# Fitting a nanobody to a GreA/GreB family elongation factor

How can one protein surface accommodate both oily side chains and positive charges? This site, on a GreA/GreB family elongation factor from Paraburkholderia, presents both across strands, helices and loops. Burying nonpolar surface is generally favorable, but burying a charge without a partner is costly. All structures and binding effects here are computed, and none has been tested experimentally.

Target sequence: MRKKIRYLTELDVARLEKSASEPGAPPSREALLDELLDSAEIVEGAQIAANVVTMNSRVTLVDEGSGGSLTWTVVYPQHADIGAGRLNVFSPAGLALLGAKRGDTVRFTPPGGSTQTLKIEKVLFQPEAAGDLAL

Starting nanobody: DVQLVESGGGLVQPGGSLRLSCAASGDISSINAMGWYRQAPGKQRELVATIFRDGDTLYADSVKGRFTISRDNAKNTVYLQMNSLRPEDTAVYYCNAYGIDDDDRALNYWGQGTLVTVSS

Predicted structure:
Amino acid sequence: MRKKIRYLTELDVARLEKSASEPGAPPSREALLDELLDSAEIVEGAQIAANVVTMNSRVTLVDEGSGGSLTWTVVYPQHADIGAGRLNVFSPAGLALLGAKRGDTVRFTPPGGSTQTLKIEKVLFQPEAAGDLAL
Amino acid sequence: DVQLVESGGGLVQPGGSLRLSCAASGDISSINAMGWYRQAPGKQRELVATIFRDGDTLYADSVKGRFTISRDNAKNTVYLQMNSLRPEDTAVYYCNAYGIDDDDRALNYWGQGTLVTVSS
């Protein structure tokens, strides 16, 4: 199965690298980020397509089997609050979503759980497309 | 097309408050978010606050706890209550309406901007 190419902005990559190396950060974050970057194409924020999930993007996802729907905003760890729909980018789901496009199917396995398969239905908000290249 | 009309800017002392209003008209069926951006001289435009169709909100860290975005759906109007204003909040504030169409094209509509000056 071919690995999907991810599209990341230079700014998001720089901030993710800084976040992964912060004092007290779990050491696994750097390795997880390196794996994501191995499949990534780096794009200028002004040029990234509006249907790509970037940091602080808000997305609707559908479980194609059950038809269930959910809405997440992909955030840096200090802003995470899954009960409010703010998904830590370094979680399995966050890493599966970052850099993916509307229409993509993403797979991830939560710790202690089974593999989840969700389709990105819509990117409701992308900061870059809304004109905030620094968010 | 969407038209946005802002009001409420002005001059205020540090620690003061202002309330900005943005009335939207036209075809808002594709709009997913409305909000406020600001641009200070020599700086890039930055998000201040946005409110989504479902009522959830997003704030810049620099304004969280001081500013509140709200919406009156009957009037298609978004408000920004700005409390505890500081000189660094001085900027032109722009209303934005953001959406994504069926072809994944971003739709951005901007107001003319209203100047907020916070000066001792």

Numbering is sequential along each chain and follows no antibody scheme. Substitutions are always in the binder, whose recognition loops are CDR1, CDR2 and CDR3. Each variant is compared with the parent sequence, the best design up to that point.

## 1. Positions 98 and 100

What do p.Tyr98Thr and p.Ile100Gln do in CDR3? The modelled interface deteriorates sharply. Binder Tyr98 lies against target Phe125, Ala129 and Ala130, whereas threonine reaches only Ala130. Gln100 trades packing on target Ala50 and Lys122 for a hydrogen bond to the Ala50 backbone, which probably cannot repay the combined loss of nonpolar contact.

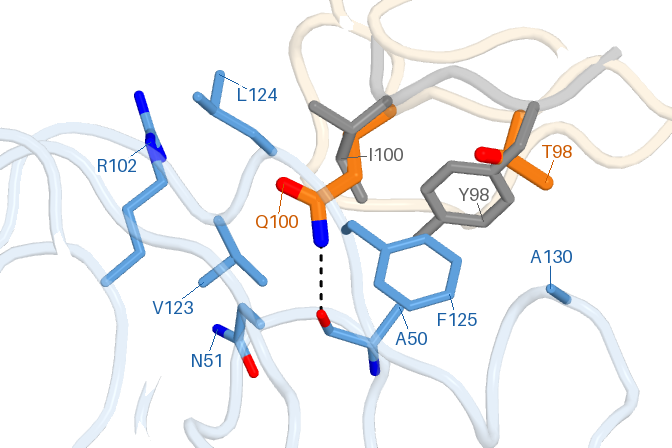
Substitutions p.Tyr98Thr and p.Ile100Gln near target Ala50, Phe125 and Ala130, with old side chains gray, new ones orange and target residues blue. Dashes in these pictures mark polar contacts in a single prediction; the discussion ignores those that don't recur across predictions.

## 2. Positions 58, 98 and 106

How does p.Leu58Gln in CDR2 fare with p.Tyr98Arg and p.Ala106Ile in CDR3? This variant is expected to be a much weaker binder, and it has no reliable pose. Binder Leu58 and Ala106 only graze the target in the parent, so suspicion falls on placing a charge at 98, beside nonpolar target Phe125.

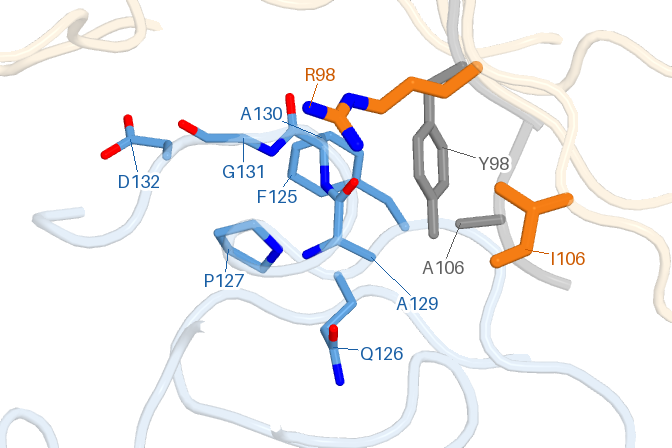
Substitutions p.Tyr98Arg and p.Ala106Ile, overlaid on the parent's pose near target Phe125, Ala129 and Ala130.

## 3. Positions 54 and 108

What follows from p.Asp54Gln in CDR2 and p.Asn108Leu in CDR3? The pair is predicted to weaken binding greatly. Neutral Gln54 loses the salt bridge to target Arg58. Leu108 rests on target Ala130, but its hydrocarbon side chain cannot replace asparagine's hydrogen bond to the Ala129 backbone. Either loss could matter.

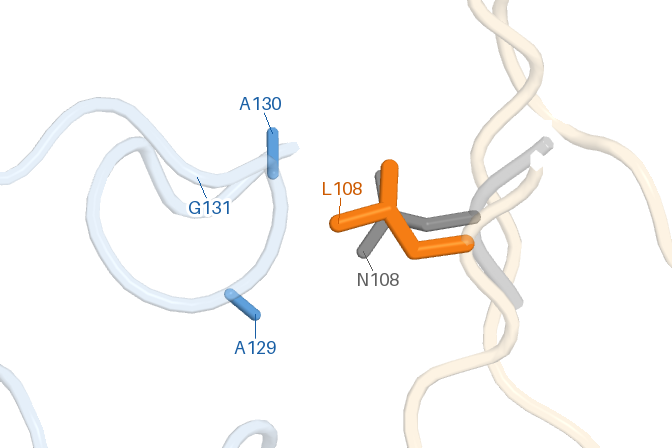
Substitution p.Asn108Leu beside target Ala129, Ala130 and Gly131.

## 4. Positions 52 and 100

What is the effect of p.Phe52Leu in CDR2 with p.Ile100Gly in CDR3? They are predicted to be highly damaging. Leu52 still meets target Arg58 and Phe125, but glycine gives up isoleucine's packing on target Ala50 and Lys122. The binder shifts and, despite some new contacts, loses the hydrogen bond from its Leu47 backbone to target Asp132. The larger side chains may help hold its orientation.

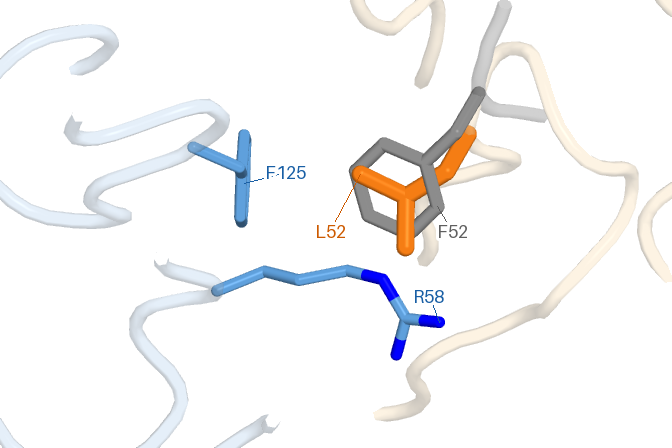
Substitution p.Phe52Leu beside target Arg58 and Phe125.

## 5. Positions 104 and 108

How does CDR3 respond to p.Asp104Trp and p.Asn108Met? The modelled interface deteriorates severely, leaving the binder's placement uncertain. In the parent, Asp104 hydrogen-bonds to target Asn51 and pairs with target Arg102, while Asn108 bonds to the target's backbone. Largely nonpolar replacements seem poorly suited to these partners.

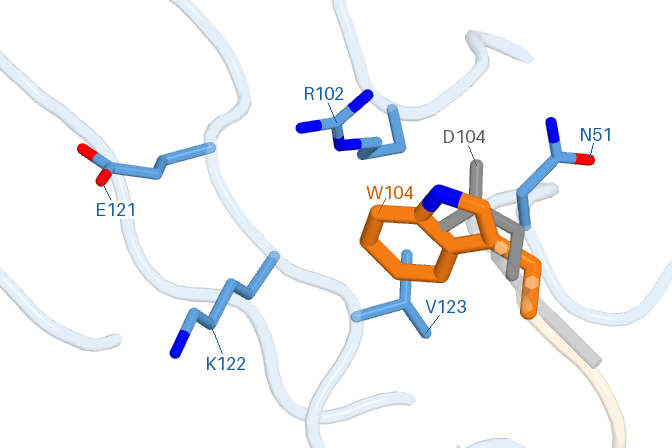
Substitution p.Asp104Trp near target Asn51 and Arg102.

## 6. Positions 56 and 98

What happens with p.Asp56Gly in CDR2 and p.Tyr98Phe in CDR3? The modelled interface improves, and this variant becomes the parent sequence. Phe98 keeps the ring's contacts with target Phe125, Ala129 and Ala130, and binder Ile100 now reaches target Val123. Gly56 surrenders salt bridges to target Arg58 and Arg86, so these appear dispensable. Shedding a hydroxyl beside a nonpolar patch may help, although neither substitution is tested alone.

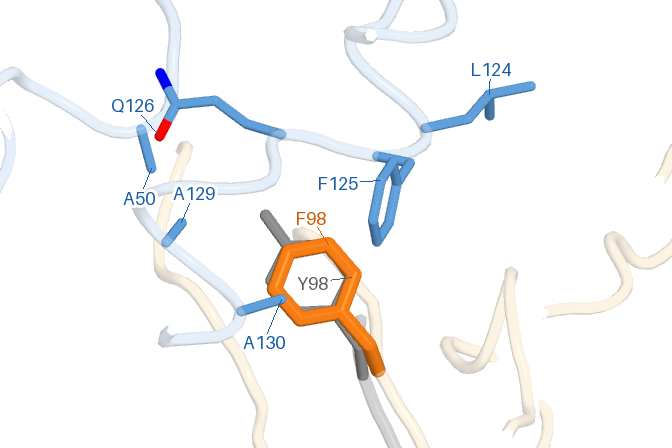
Substitution p.Tyr98Phe beside target Phe125, Ala129 and Ala130.

## 7. Positions 32, 98 and 108

What comes of p.Asn32Tyr in CDR1 with p.Phe98Trp and p.Asn108Tyr in CDR3? Binding is predicted to weaken greatly, and no dependable pose emerges. The parent's Asn32 already touches target Leu124, and its Phe98 and Asn108 both meet target Ala129 and Ala130. Larger aromatics may overcrowd these occupied spaces.

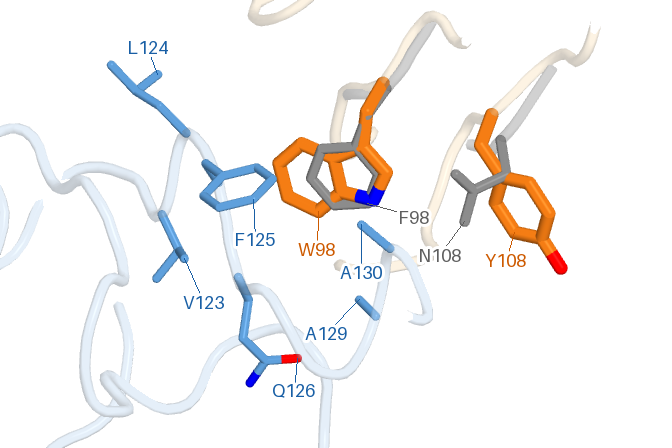
Substitutions p.Phe98Trp and p.Asn108Tyr near target Phe125, Ala129 and Ala130.

## 8. Positions 33 and 52

How do p.Ala33Ser in CDR1 and p.Phe52Asn in CDR2 compare with the parent? A far weaker binder is expected, with no trustworthy placement. Binder Phe52 ordinarily covers target Arg58 and Phe125, and Ala33 brushes the latter. Polar replacements probably offer that aromatic ring a poorer surface.

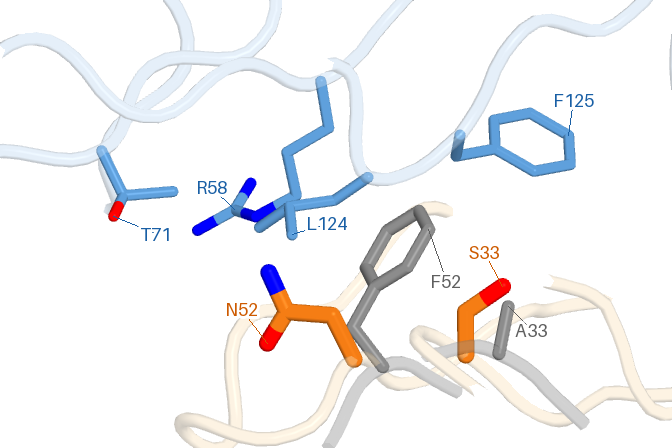
Substitutions p.Phe52Asn and p.Ala33Ser near target Arg58 and Phe125.

## 9. Positions 32 and 54

Where do p.Asn32His in CDR1 and p.Asp54Ala in CDR2 lead? They are predicted to be very damaging, and the pose is unresolved. Alanine cannot maintain the salt bridge to target Arg58, a plausible cause, though histidine could also disturb the contact with target Leu124.

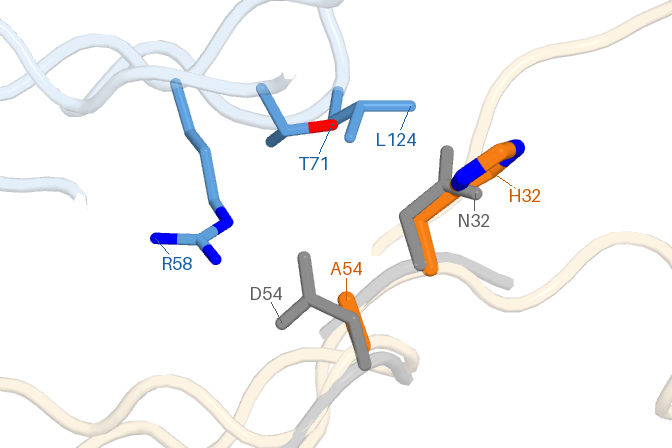
Substitutions p.Asn32His and p.Asp54Ala, overlaid on the parent's pose near target Arg58 and Leu124.

## 10. Positions 28 and 99

What do p.Ile28Leu in CDR1 and p.Gly99Arg in CDR3 bring? They are predicted to be advantageous, and both pass into the parent sequence. Neither position contacts the target consistently, before or after, so direct contacts do not explain the gain. Loop shape may be involved: binder Ala33 settles on target Phe125 and framework Tyr37 on target Ala130 and Gly131, while binder Leu47 leaves target Leu135.

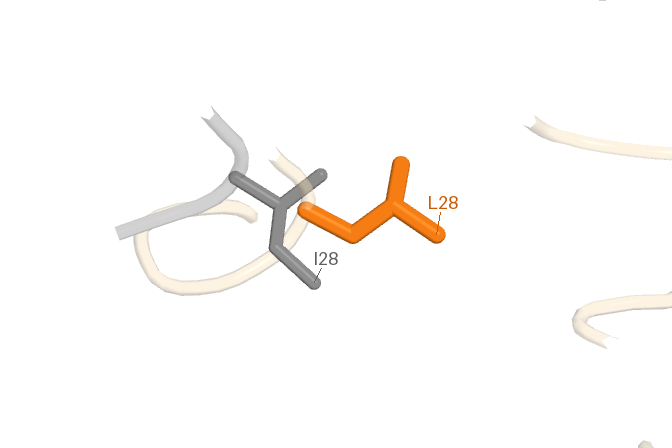
Substitution p.Ile28Leu, with no target residue near enough to be drawn.

## 11. Positions 56, 58 and 106

What results from p.Gly56Tyr and p.Leu58Tyr in CDR2 with p.Ala106Arg in CDR3? The modelled interface deteriorates markedly. Tyr56 spreads over target Arg58, Thr73 and Arg86. Tyr58 keeps leucine's contact with target Asn56, adding Phe125 and a hydrogen bond to Asp132, while position 106 moves from target Ala129 to Ala130. However, the pose shifts, and binder Asn32 and Ala33 leave target Leu124 and Phe125. The added bulk may buy local contacts at the expense of overall fit.

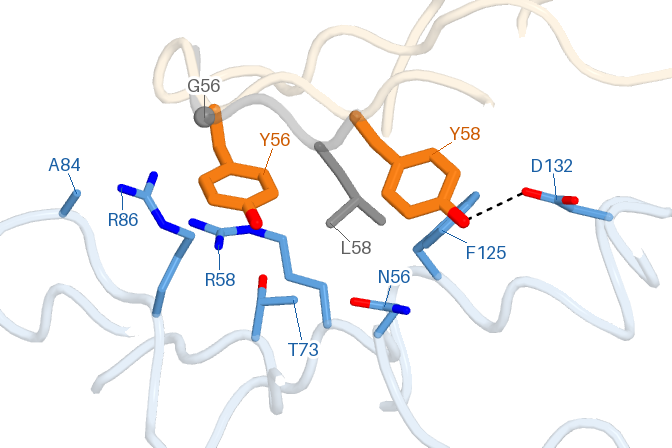
Substitutions p.Leu58Tyr and p.Gly56Tyr near target Asn56, Arg58, Arg86 and Asp132.

## 12. Positions 32, 34 and 99

How do p.Asn32Asp and p.Met34Arg in CDR1 perform with p.Arg99Tyr in CDR3? The variant is expected to be a stronger binder and becomes the parent sequence. Asp32, close to asparagine in shape, stays against target Leu124 and adds a salt bridge to target Lys122. Elsewhere, binder Arg45 reaches target Gly131 and binder Leu58 reaches target Phe125. The charge pair is an appealing explanation, but positions 34 and 99, though lacking steady target contacts, could contribute indirectly.

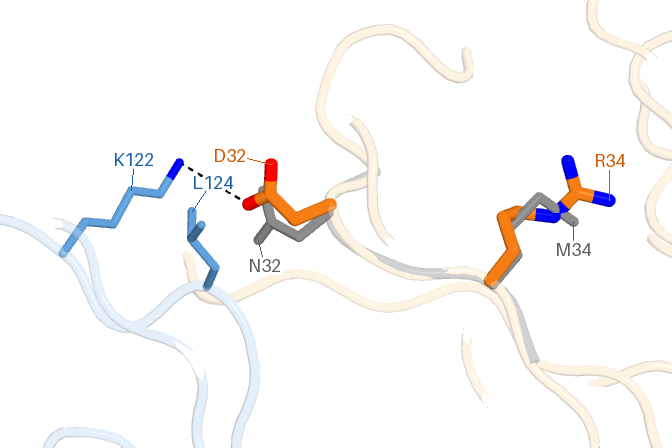
Substitutions p.Asn32Asp and p.Met34Arg, shown with target Lys122 and Leu124.

## 13. Positions 54, 98 and 100

What happens when p.Asp54Trp in CDR2 joins p.Phe98Tyr and p.Ile100Tyr in CDR3? The combination is predicted to weaken binding severely and yields no convincing pose. It removes the charge facing target Arg58 and enlarges the side chain against target Ala50 and Val123. Tyr98 supports a pose in the starting design, so its return seems unlikely to be the whole cause.

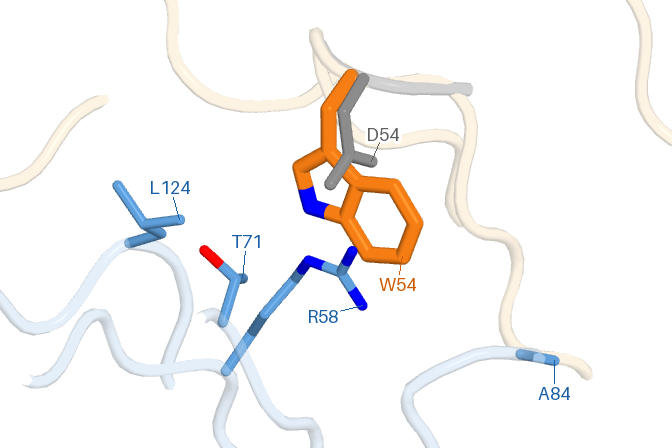
Substitution p.Asp54Trp, overlaid on the parent's pose near target Arg58, Thr71 and Leu124.

## 14. Positions 54 and 98

What does pairing p.Asp54Gln in CDR2 with p.Phe98Trp in CDR3 do? It is predicted to be strongly damaging, with no secure placement. Glutamine cannot form the salt bridge to target Arg58. Variant 3 retains a pose with Gln54, while neither Trp98 variant does, hinting that tryptophan is too large beside target Phe125, Ala129 and Ala130.

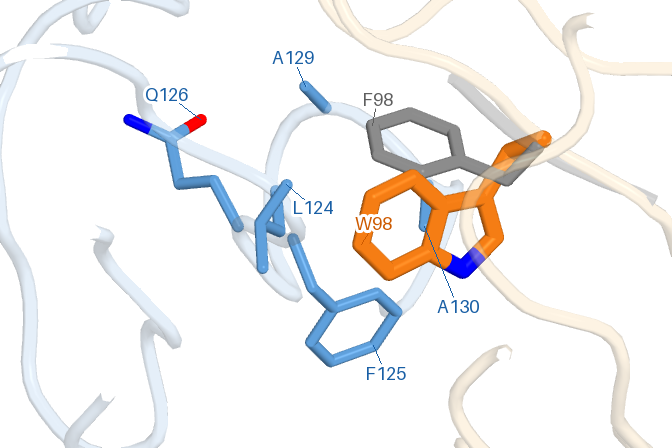
Substitution p.Phe98Trp, overlaid on the parent's pose near target Phe125, Ala129 and Ala130.

## 15. Positions 32 and 33

How does CDR1 take p.Asp32Ala and p.Ala33Val? The modelled interface deteriorates. Ala32 loses both the salt bridge to target Lys122 and the packing on Leu124. Val33 still touches target Phe125, but binder Tyr37 and Arg45 lose contact with target Gly131. This supports a role for Asp32, although valine's extra bulk may share responsibility.

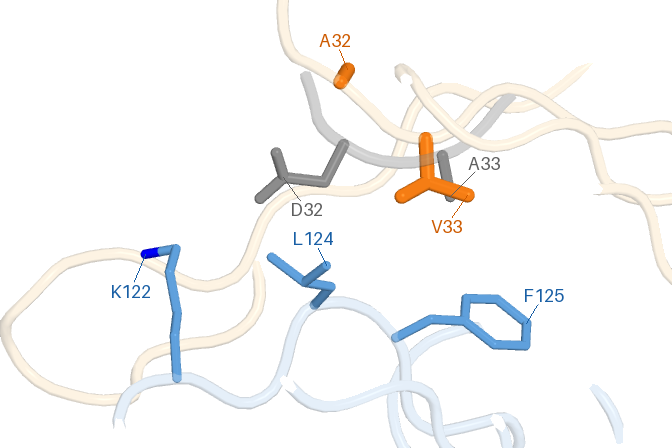
Substitutions p.Ala33Val and p.Asp32Ala near target Lys122, Leu124 and Phe125.

## 16. Positions 52 and 54

What do p.Phe52Val and p.Asp54Tyr do in CDR2? A weaker binder is expected. Val52 keeps contact with target Arg58 and Phe125 and adds Leu124. Tyr54 exchanges the Arg58 salt bridge for a hydrogen bond through its own backbone, and lies against target Thr60, Thr71 and Leu124. That may partly compensate, since the decline is milder than in other variants altering position 54, but binder Ala33 and Tyr37 lose contacts.

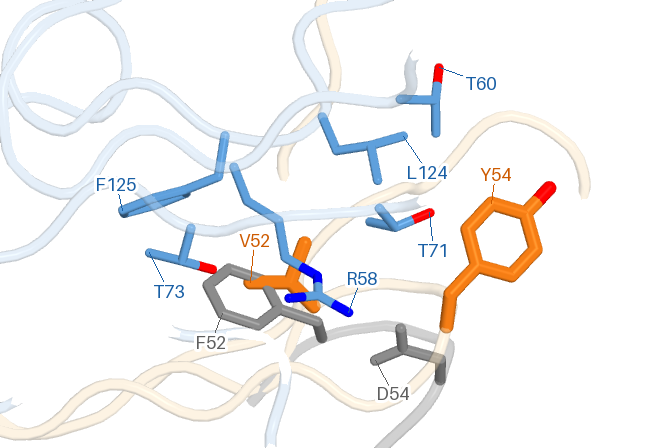
Substitutions p.Phe52Val and p.Asp54Tyr near target Arg58, Thr60, Thr71 and Leu124.

## What this target wants from a binder

Variant 12 is the best overall, with a confidently modelled interface and much stronger predicted binding than the start. It carries p.Ile28Leu, p.Asn32Asp, p.Met34Arg, p.Asp56Gly, p.Tyr98Phe and p.Gly99Tyr.

Final nanobody: DVQLVESGGGLVQPGGSLRLSCAASGDLSSIDARGWYRQAPGKQRELVATIFRDGGTLYADSVKGRFTISRDNAKNTVYLQMNSLRPEDTAVYYCNAFYIDDDDRALNYWGQGTLVTVSS

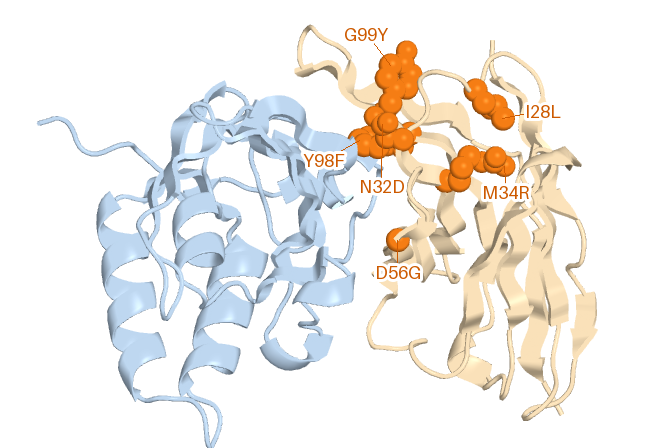
The final complex, with the target pale blue, the binder pale orange and side chains that differ from the start as orange spheres.

The predictions favor a nonpolar center: binder Phe52 and Phe98 against target Phe125, a small Ala33 alongside, and Ile100 on target Ala50 and Val123. Around it they favor aspartates at binder positions 32, 54 and 104, facing target Lys122, Arg58 and Arg102 respectively, and Asn108 bonding to the target's Ala129 backbone. Framework Tyr37, Arg45 and Leu47 hold the target loop from Gly131 to Ala134, though these binder positions are never varied.

Because substitutions always come in groups, individual preferences remain inferences. The predictions argue against shrinking the central side chains or making them polar, removing those three negative charges, and adding bulk at binder positions 56, 98 or 108. They favor additional contacts only where the surrounding fit is preserved.